# Fitting a helical minibinder to a DNA repair methyltransferase

How does a small helical protein hold on to a surface that mixes oily rings, charged side chains and exposed backbone? Covering nonpolar groups is usually favorable, but every polar group covered along with them loses water and needs a new partner. That is the problem posed by this site on methylated-DNA--protein-cysteine methyltransferase from Bacillales.

The target sequence: MEKKMIYYSQLNHPYMKLIIAASDRGLVFVGTDHATLQEMMGECHKQFPQCEIYEDGQFKDPYISQFIEYLDGRRKEFTLPFDIQGTPFQREVWKVLCDIPYGKTMTYSEVAERIKKPKAVRAVGGAVGKNPLSIIIPCHRVIGKDGSLTGYSGGLDVKKKLLELEGIPY

The starting binder, 80 residues long: MLTFARVRELLAAGGFTPEDAYREALRSASPENRRALRRAYRRFRRLIRRILRRGGRRSRRLARFYERMFIAAAAYIASR

A model of the two together, with the target as the first chain:
């Protein structure tokens, strides 16, 4: 009878603002500079329609510290579980994204090849753009074949900042 | 080995604590993952102490939430 509980925090780091939401099983949402609370709540309710959402403004949970370390340039990998849903195709794409090392990139075509669906490049782009967990699922590390940044659901300015943080030329 | 499936089982049965999860995860973790587990457990312990100092029903509910989160995190770190 207990409803799904989600707690969120807003991180105002000098490099970038984040909205981070988690359930007791893991991260549900990570949004960057342009994300809104309405966007976060919408994603949470989409995945867990009857969830209760609370702000955890008084505690610095262990998950927030890893994002601070990343934005400071002191962390390259995360040890945070996910609690997100997605179609089988989206999950295949996101799994490949999580294998892209810090400071490296992959093209949309390379992602399509890695999931063994080389003709699905446009669909891969769609799945990359539906990523609910910015930074942790590193969709910013996916680029166009010619090196163009093309799109990023969090805004191209944010994508550029993340690539610069990781030392990736563009 | 501490997996997400095992965690789900143990939580349903009751009596499985964050300390149990930590110890079990340490037994199977690589040296690198052991360091990550120790850091995570230390931060978790500090967080719970802060929450429980407040007392009351809301604080106890929040503490249970973070206890479950730590157990999930320990399983994740151990499975890497």
């Amino acid at each position: 009878m207990e409803k799904k509980m989600i707690y969120y925090s807003q991180l105002n780091h000098p490099y970038m603002k984040l909205i981070i939401a988690a359930s007791d099983r893991g991260l549900v949402f990570v949004g960057t500079d342009h994300a809104t609370l309405q966007e976060m709540m919408g994603e949470c309710h989409k995945q867990f329609p009857q969830c209760e959402i609370y702000e955890d403004g008084q505690f610095k949970d262990p998950y927030i510290s890893q994002f601070i370390e990343y934005l400071d340039g002191r962390r390259k990998e995360f040890t945070l579980p996910f609690d997100i849903q997605g179609t089988p195709f989206q999950r295949e794409v996101w799994k490949v994204l999580c294998d892209i090392p810090y400071g490296k990139t992959m093209t949309y075509s390379e992602v399509a090849e890695r999931i063994k669906k080389p003709k699905a490049v446009r669909a891969v782009g769609g799945a990359v753009g539906k990523n609910p967990l910015s930074i942790i699922i590193p969709c910013h590390r996916v680029i166009g074949k010619d090196g163009s940044l093309t799109g990023y659901s969090g805004g191209l300015d944010v994508k550029k900042k993340l690539l610069e943080l990781e030392g990736i030329p563009y | 080995m501490l997996t997400f499936a095992r965690v789900r089982e143990l939580l349903a049965a009751g009596g499985f604590t964050p300390e149990d999860a930590y110890r079990e995860a340490l037994r199977s973790a690589s040296p690198e993952n052991r360091r990550a587990l120790r850091r995570a457990y230390r931060r978790f312990r500090r967080l719970i102490r802060r929450i429980l100092r407040r007392g009351g029903r809301r604080s106890r509910r929040l503490a249970r939430f973070y206890e479950r989160m730590f157990i999930a995190a320990a399983a994740y770190i151990a499975s890497r």

All structures and binding effects described here are predicted by computation, and none is measured in a laboratory. Each design is made from, and compared with, the best one so far, called the working design. The starting binder has no reliable placement on the target, so we cannot say what its residues touch.

## The binder's helices 1, 3 and 4

What happens with M69→Q/Y76→W, which puts an amide and a larger ring on binder helix 4? The modelled interaction gets weaker. No dependable pose emerges to explain why, and with two mutations made together, neither can take the blame alone.

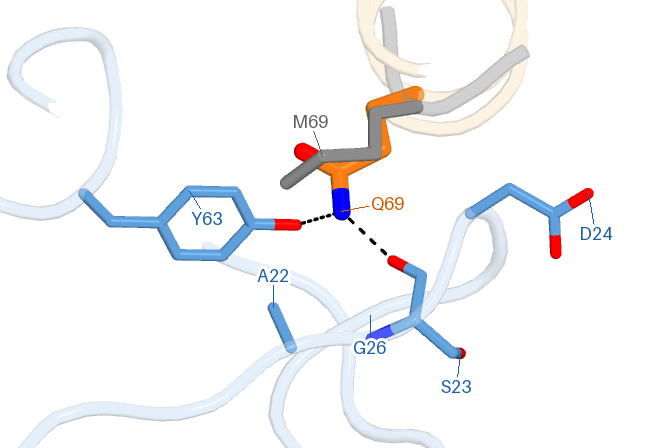
M69→Q near target A22, D24 and Y63, with the old side chain in gray, the new one in orange and target residues in blue. The close-ups each come from a single predicted structure, whose polar contacts are dashed; the text goes by what most predictions agree on, which may be fewer bonds.

Does the same tryptophan fare differently in A12→E/Y76→W, where its companion is a negative charge on helix 1? This pair also weakens the modelled interaction. The binder's position remains uncertain, and the tryptophan's own effect cannot be separated from its companion's.

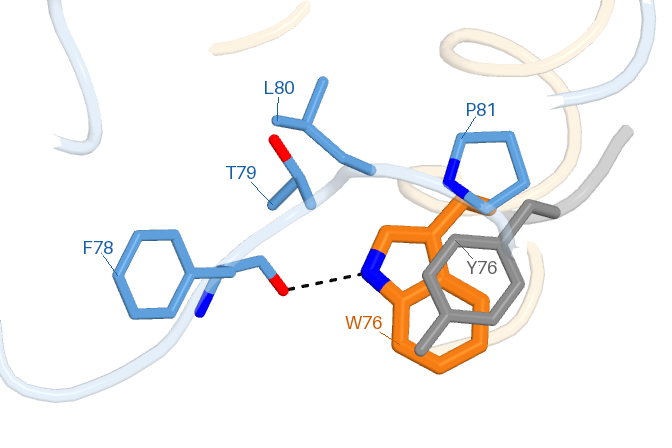
Y76→W beside target F78, T79, L80 and P81.

What of F4→L/F65→R, which trades a ring on helix 1 for a branched side chain and a ring on helix 4 for a positive charge? The result is a weaker modelled interaction. Lost aromatic surface is a possible cause, but there are no trustworthy contacts to check it against.

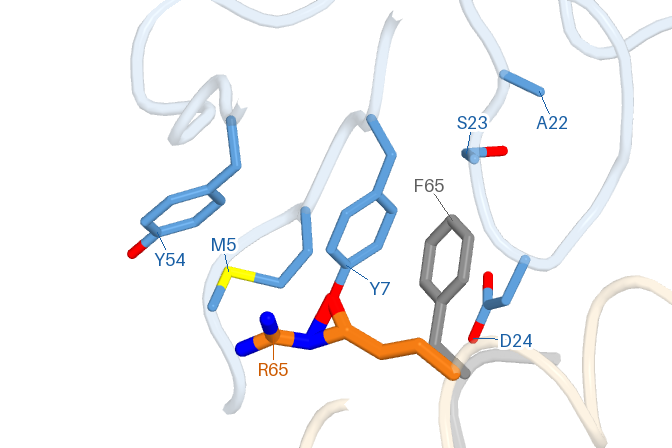
F65→R with target M5, Y7, S23 and D24.

How does the binder respond to R54→N/L62→G, which shortens side chains on helices 3 and 4? Its modelled interaction weakens. Asparagine and glycine both favor helices less than the residues they replace, so the cost may lie partly in the binder's own fold.

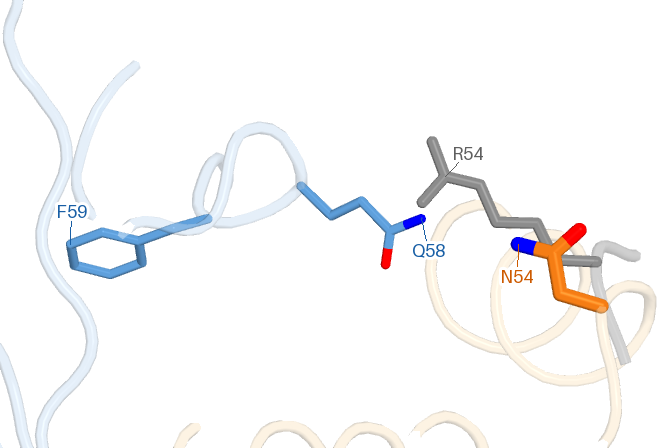
R54→N next to target Q58 and F59.

What does Y76→E do on its own, putting a carboxylate in place of an aromatic ring? It makes the modelled interaction weaker. With only one mutation, we can say that tyrosine is preferred to glutamate here, though the unsettled pose leaves the reason open.

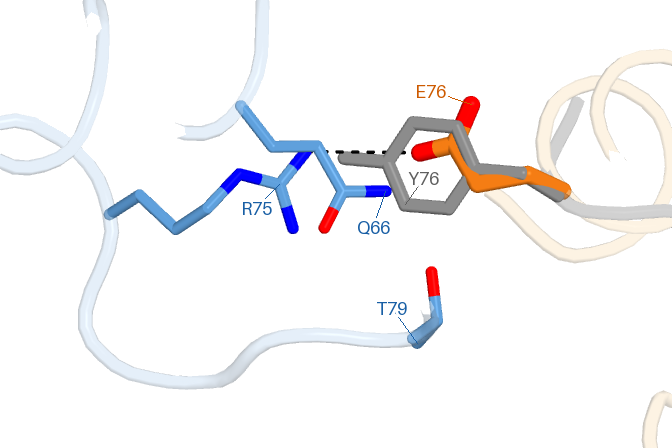
An overlay of Y76→E with target Q66, R75 and T79.

Where does R54→Q/F65→A lead, with a charge removed from helix 3 and a ring from helix 4? The modelled interaction comes out weaker. Both designs that replace binder F65 have lost ground, which hints that the ring is useful, but the same can be said of binder R54.

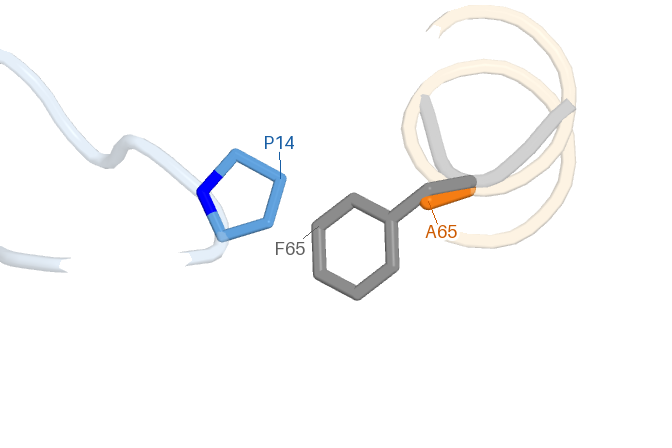
An overlay of F65→A with target P14.

What follows from Y66→N, which keeps a hydrogen-bonding group on helix 4 but makes the side chain much smaller? A weaker modelled interaction follows. Tyrosine's reach or its flat surface may matter, although no reliable structure distinguishes the two ideas.

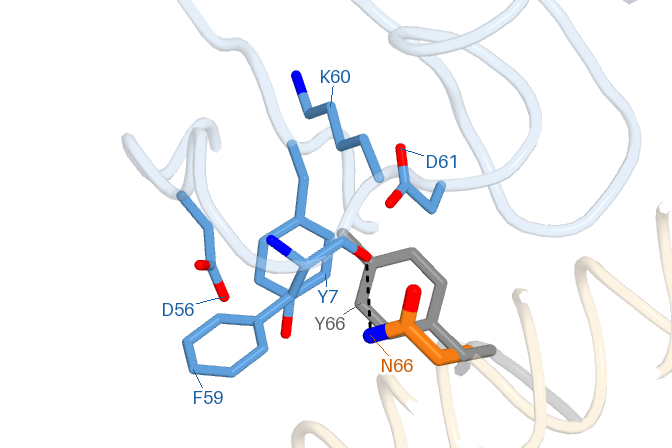
Y66→N among target Y7, D56, F59 and D61.

How much difference does one extra carbon make, as in V7→I on helix 1? The modelled interaction stays about the same. Both side chains are nonpolar and branch close to the backbone, so they may well do the same job. The working design keeps its valine.

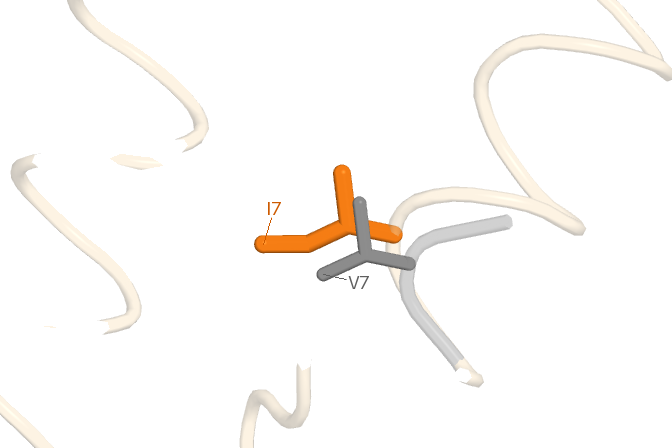
V7→I, with no target residue near enough to be drawn.

What if one helix 4 side chain shrinks while another grows, as in M69→A/Y76→W? The modelled interaction gets weaker, again without a clear pose. Every design with binder W76 so far has fallen behind, yet each has carried a second mutation.

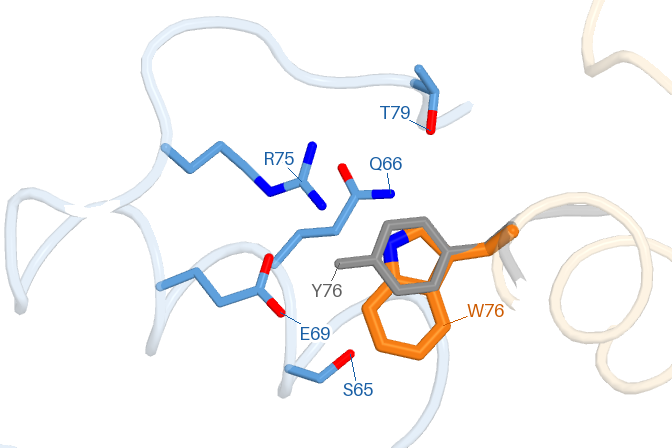
An overlay of Y76→W with target S65, Q66, E69, R75 and T79.

How does helix 3 take to an aromatic ring, introduced by L47→F? The mutation weakens the modelled interaction. Leucine and phenylalanine are both hydrophobic, so size or shape is a plausible cause, with no dependable contacts to confirm it.

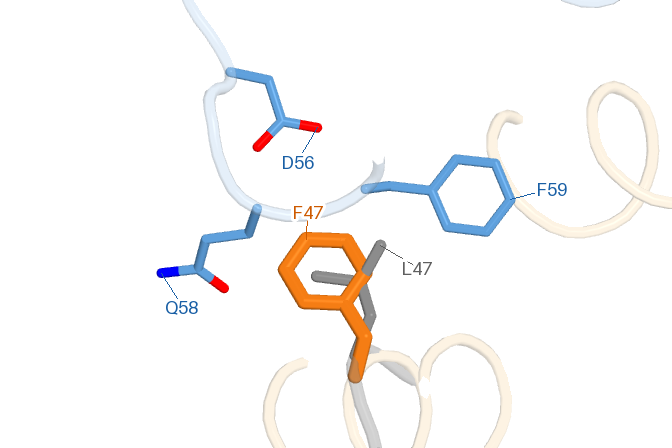
An overlay of L47→F with target D56, Q58 and F59.

What does M69→R bring, keeping a long, flexible side chain but ending it in a positive charge? It brings a weaker modelled interaction. Arginine is much more costly than methionine to take out of water, which could matter if this position is covered in the complex.

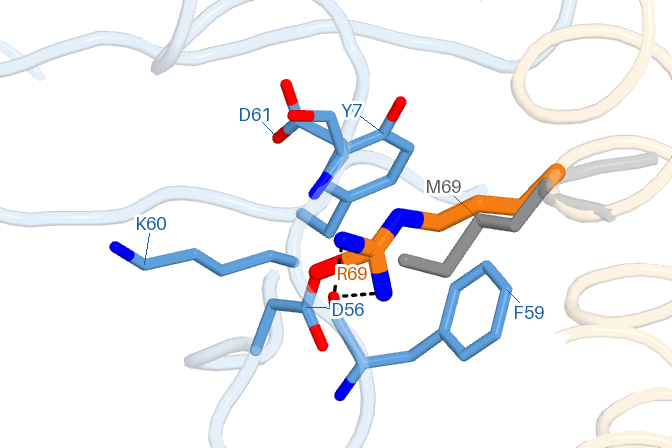
An overlay of M69→R with target Y7, D56, F59 and D61.

## Around the target's D24 and R25

Does it matter where helix 4 carries its charge, which R68→Q/A72→R moves along by about one turn? The modelled interaction is weaker after the move. The pose is too uncertain to explain this, and the starting sequence is still the working design.

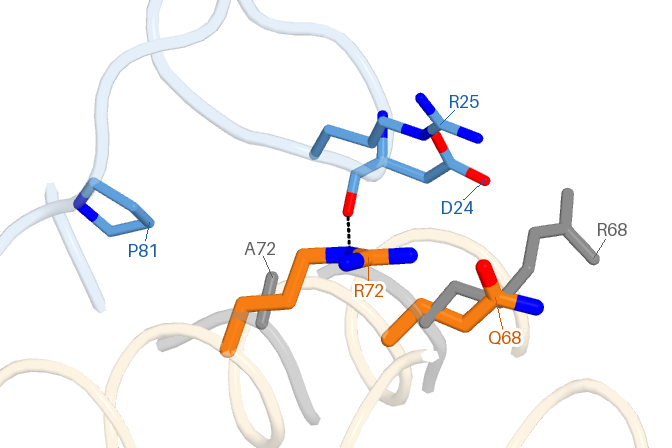
R68→Q/A72→R near target D24, R25 and P81.

What about M69→F/A72→Y, which sets two aromatic rings on neighboring turns of helix 4? The modelled interaction gets far stronger, and this becomes the working design.

The binder now has a well-defined place on the target. Its F69 lies against target A22, D24, G26, P62 and Y63, and its backbone at that position forms a hydrogen bond with the backbone of target D24. Binder Y72 rests against target R25. A rigid ring probably fills the space beside the target's proline and tyrosine better than flexible methionine does, and aromatic faces often pair well with arginine. This comparison cannot divide the credit between the two mutations.

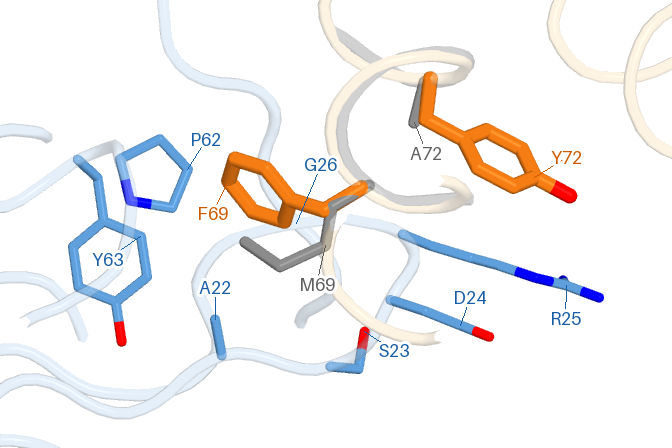
M69→F/A72→Y with target A22, D24, R25, G26, P62 and Y63.

## From the target's P62 to the loop around P81

Binder A73 touches target P81, so what happens when A73→D puts a short acid there? The modelled interaction becomes far weaker, and the binder loses its defined placement. A likely reason is that the carboxylate is held against a nonpolar proline and near backbone oxygens, which cannot compensate for its lost water. Aspartate is also a poorer helix former than alanine.

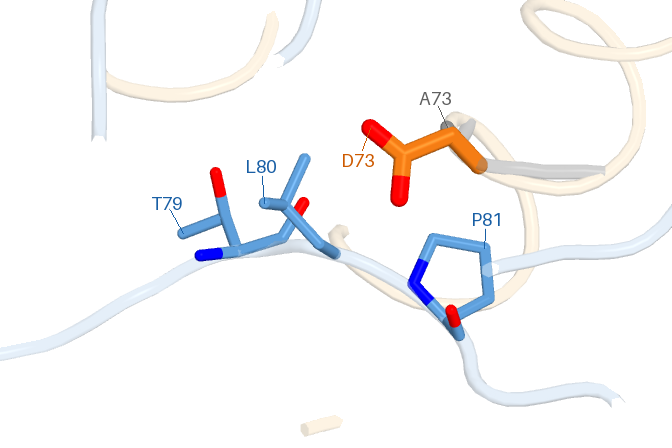
An overlay of A73→D with target T79, L80 and P81.

Binder Y66 hydrogen-bonds to target D56 and leans on D61 and P62, while binder F69 sits between the target's D24 loop and Y63. What is the effect of Y66→L/F69→M, which makes both nonaromatic but leaves them hydrophobic? The modelled interaction weakens sharply, and no clear pose survives. Hydrophobicity alone seems insufficient, perhaps because ring shape or the hydrogen bond is needed. Binder Y72 is still present, so it cannot hold the pose against these two changes.

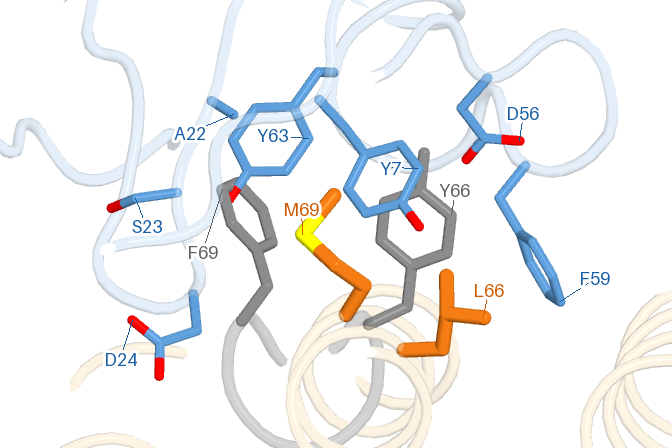
Y66→L/F69→M with target Y7, D24, D56, F59 and Y63.

What if only F69→Q is made, placing an amide where the ring meets target G26, P62 and Y63? Here too the modelled interaction is far weaker, and the placement becomes unreliable. This design isolates binder position 69 and shows that the phenylalanine matters even with Y66 and Y72 intact. A preference for a large, flat, nonpolar group would also fit the earlier results with methionine, alanine and arginine.

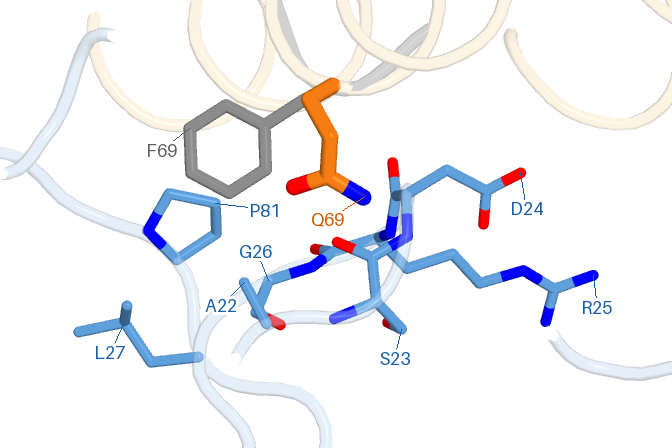
An overlay of F69→Q with target A22, D24, G26 and P81.

How does A73→Q compare, with a longer, neutral side chain replacing the methyl group that touches target P81? The modelled interaction gets stronger, and the mutation joins the working design.

Binder Q73 keeps the contact with P81 and adds a hydrogen bond to the backbone of target T79. Elsewhere, binder F69 now also reaches target L80 and P81, while binder R54 loses its contact with target Q58. Unlike aspartate, glutamine can donate a hydrogen bond from its side chain and has no charge to bury. Together with its longer reach, that probably explains why two polar residues behave so differently here.

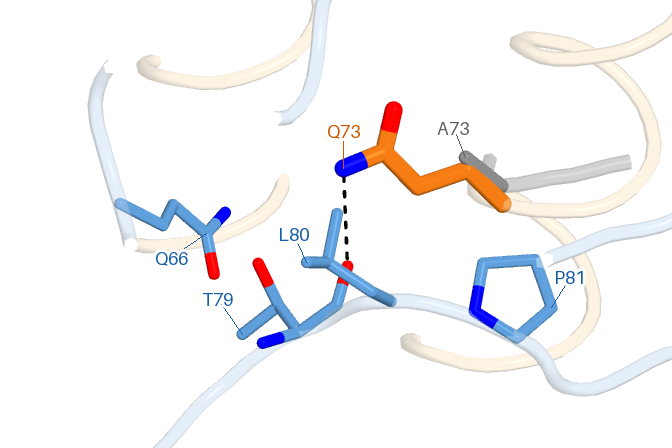
A73→Q with target Q66, T79, L80 and P81.

## The target's R25 and its T79–F82 stretch

Binder R8, on helix 1, lies against the like-charged target R25, and binder Y76 covers target T79, L80 and P81. What comes of R8→D/Y76→W? The pair strengthens the modelled interaction, and both mutations are kept.

Binder D8 forms a salt bridge with target R25, turning a likely repulsion into an attraction. Binder W76 retains the tyrosine's neighbors, extends to target F82 and hydrogen-bonds to the backbone of target L80. Either change could account for the gain. Tryptophan's earlier appearances were in weaker designs that had other companions and lacked F69, Y72 and Q73, so any benefit it offers may depend on a helix that is already well seated.

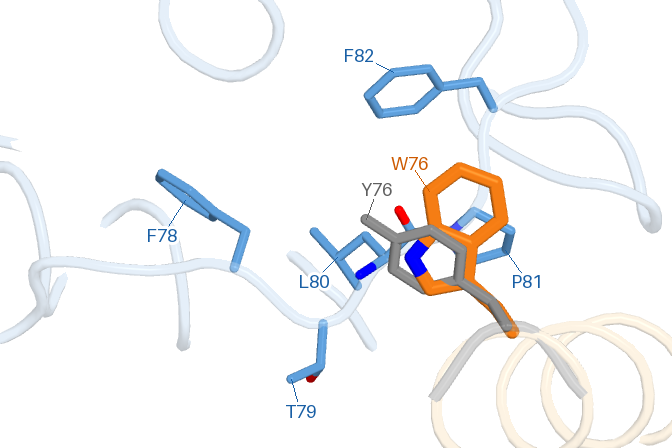
Y76→W along target F78, T79, L80, P81 and F82.

This design ranks best in the series, with a confidently predicted interface and a modelled interaction far stronger than that of the start. It carries R8→D/M69→F/A72→Y/A73→Q/Y76→W.

Its sequence: MLTFARVDELLAAGGFTPEDAYREALRSASPENRRALRRAYRRFRRLIRRILRRGGRRSRRLARFYERFFIYQAAWIASR

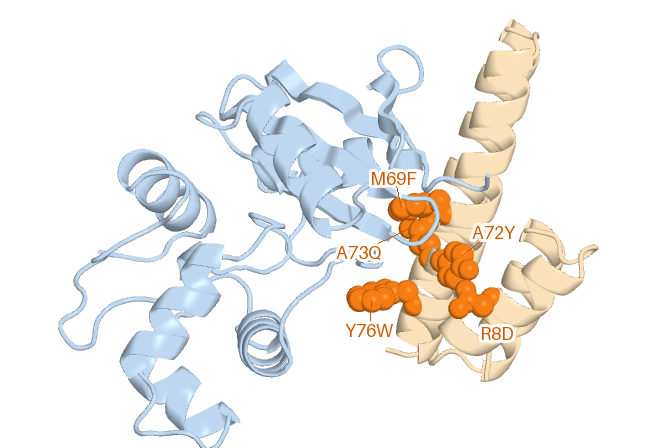
The whole final complex, with the target in pale blue, the binder in pale orange and side chains that differ from the start as orange spheres.

## The interface as a whole

The predictions favor a binder that presents an aromatic face on helix 4. The clearest preference is for phenylalanine at position 69, nestled among target D24, G26, P62, Y63, L80 and P81. Position 73 favors glutamine, a neutral side chain long enough to bond with the target's backbone at T79. Tyrosine suits position 66, where it reaches target D56. Rings at 65, 72 and 76 complete the face, although F65, Y72 and W76 are never tested in isolation.

Around this core, the favored model rests binder L47, I51 and L62 on target F59. It also matches charges, pairing binder D8 with target R25, binder R43 with target E69 and binder R68 with target D24.

The predictions argue against a polar or charged residue at binder position 69, an acid at 73 or 76, a small amide at 66 and phenylalanine at 47. Overall, they favor rings over the target's prolines, neutral hydrogen-bond donors beside its exposed backbone, and opposite charges facing its charged side chains.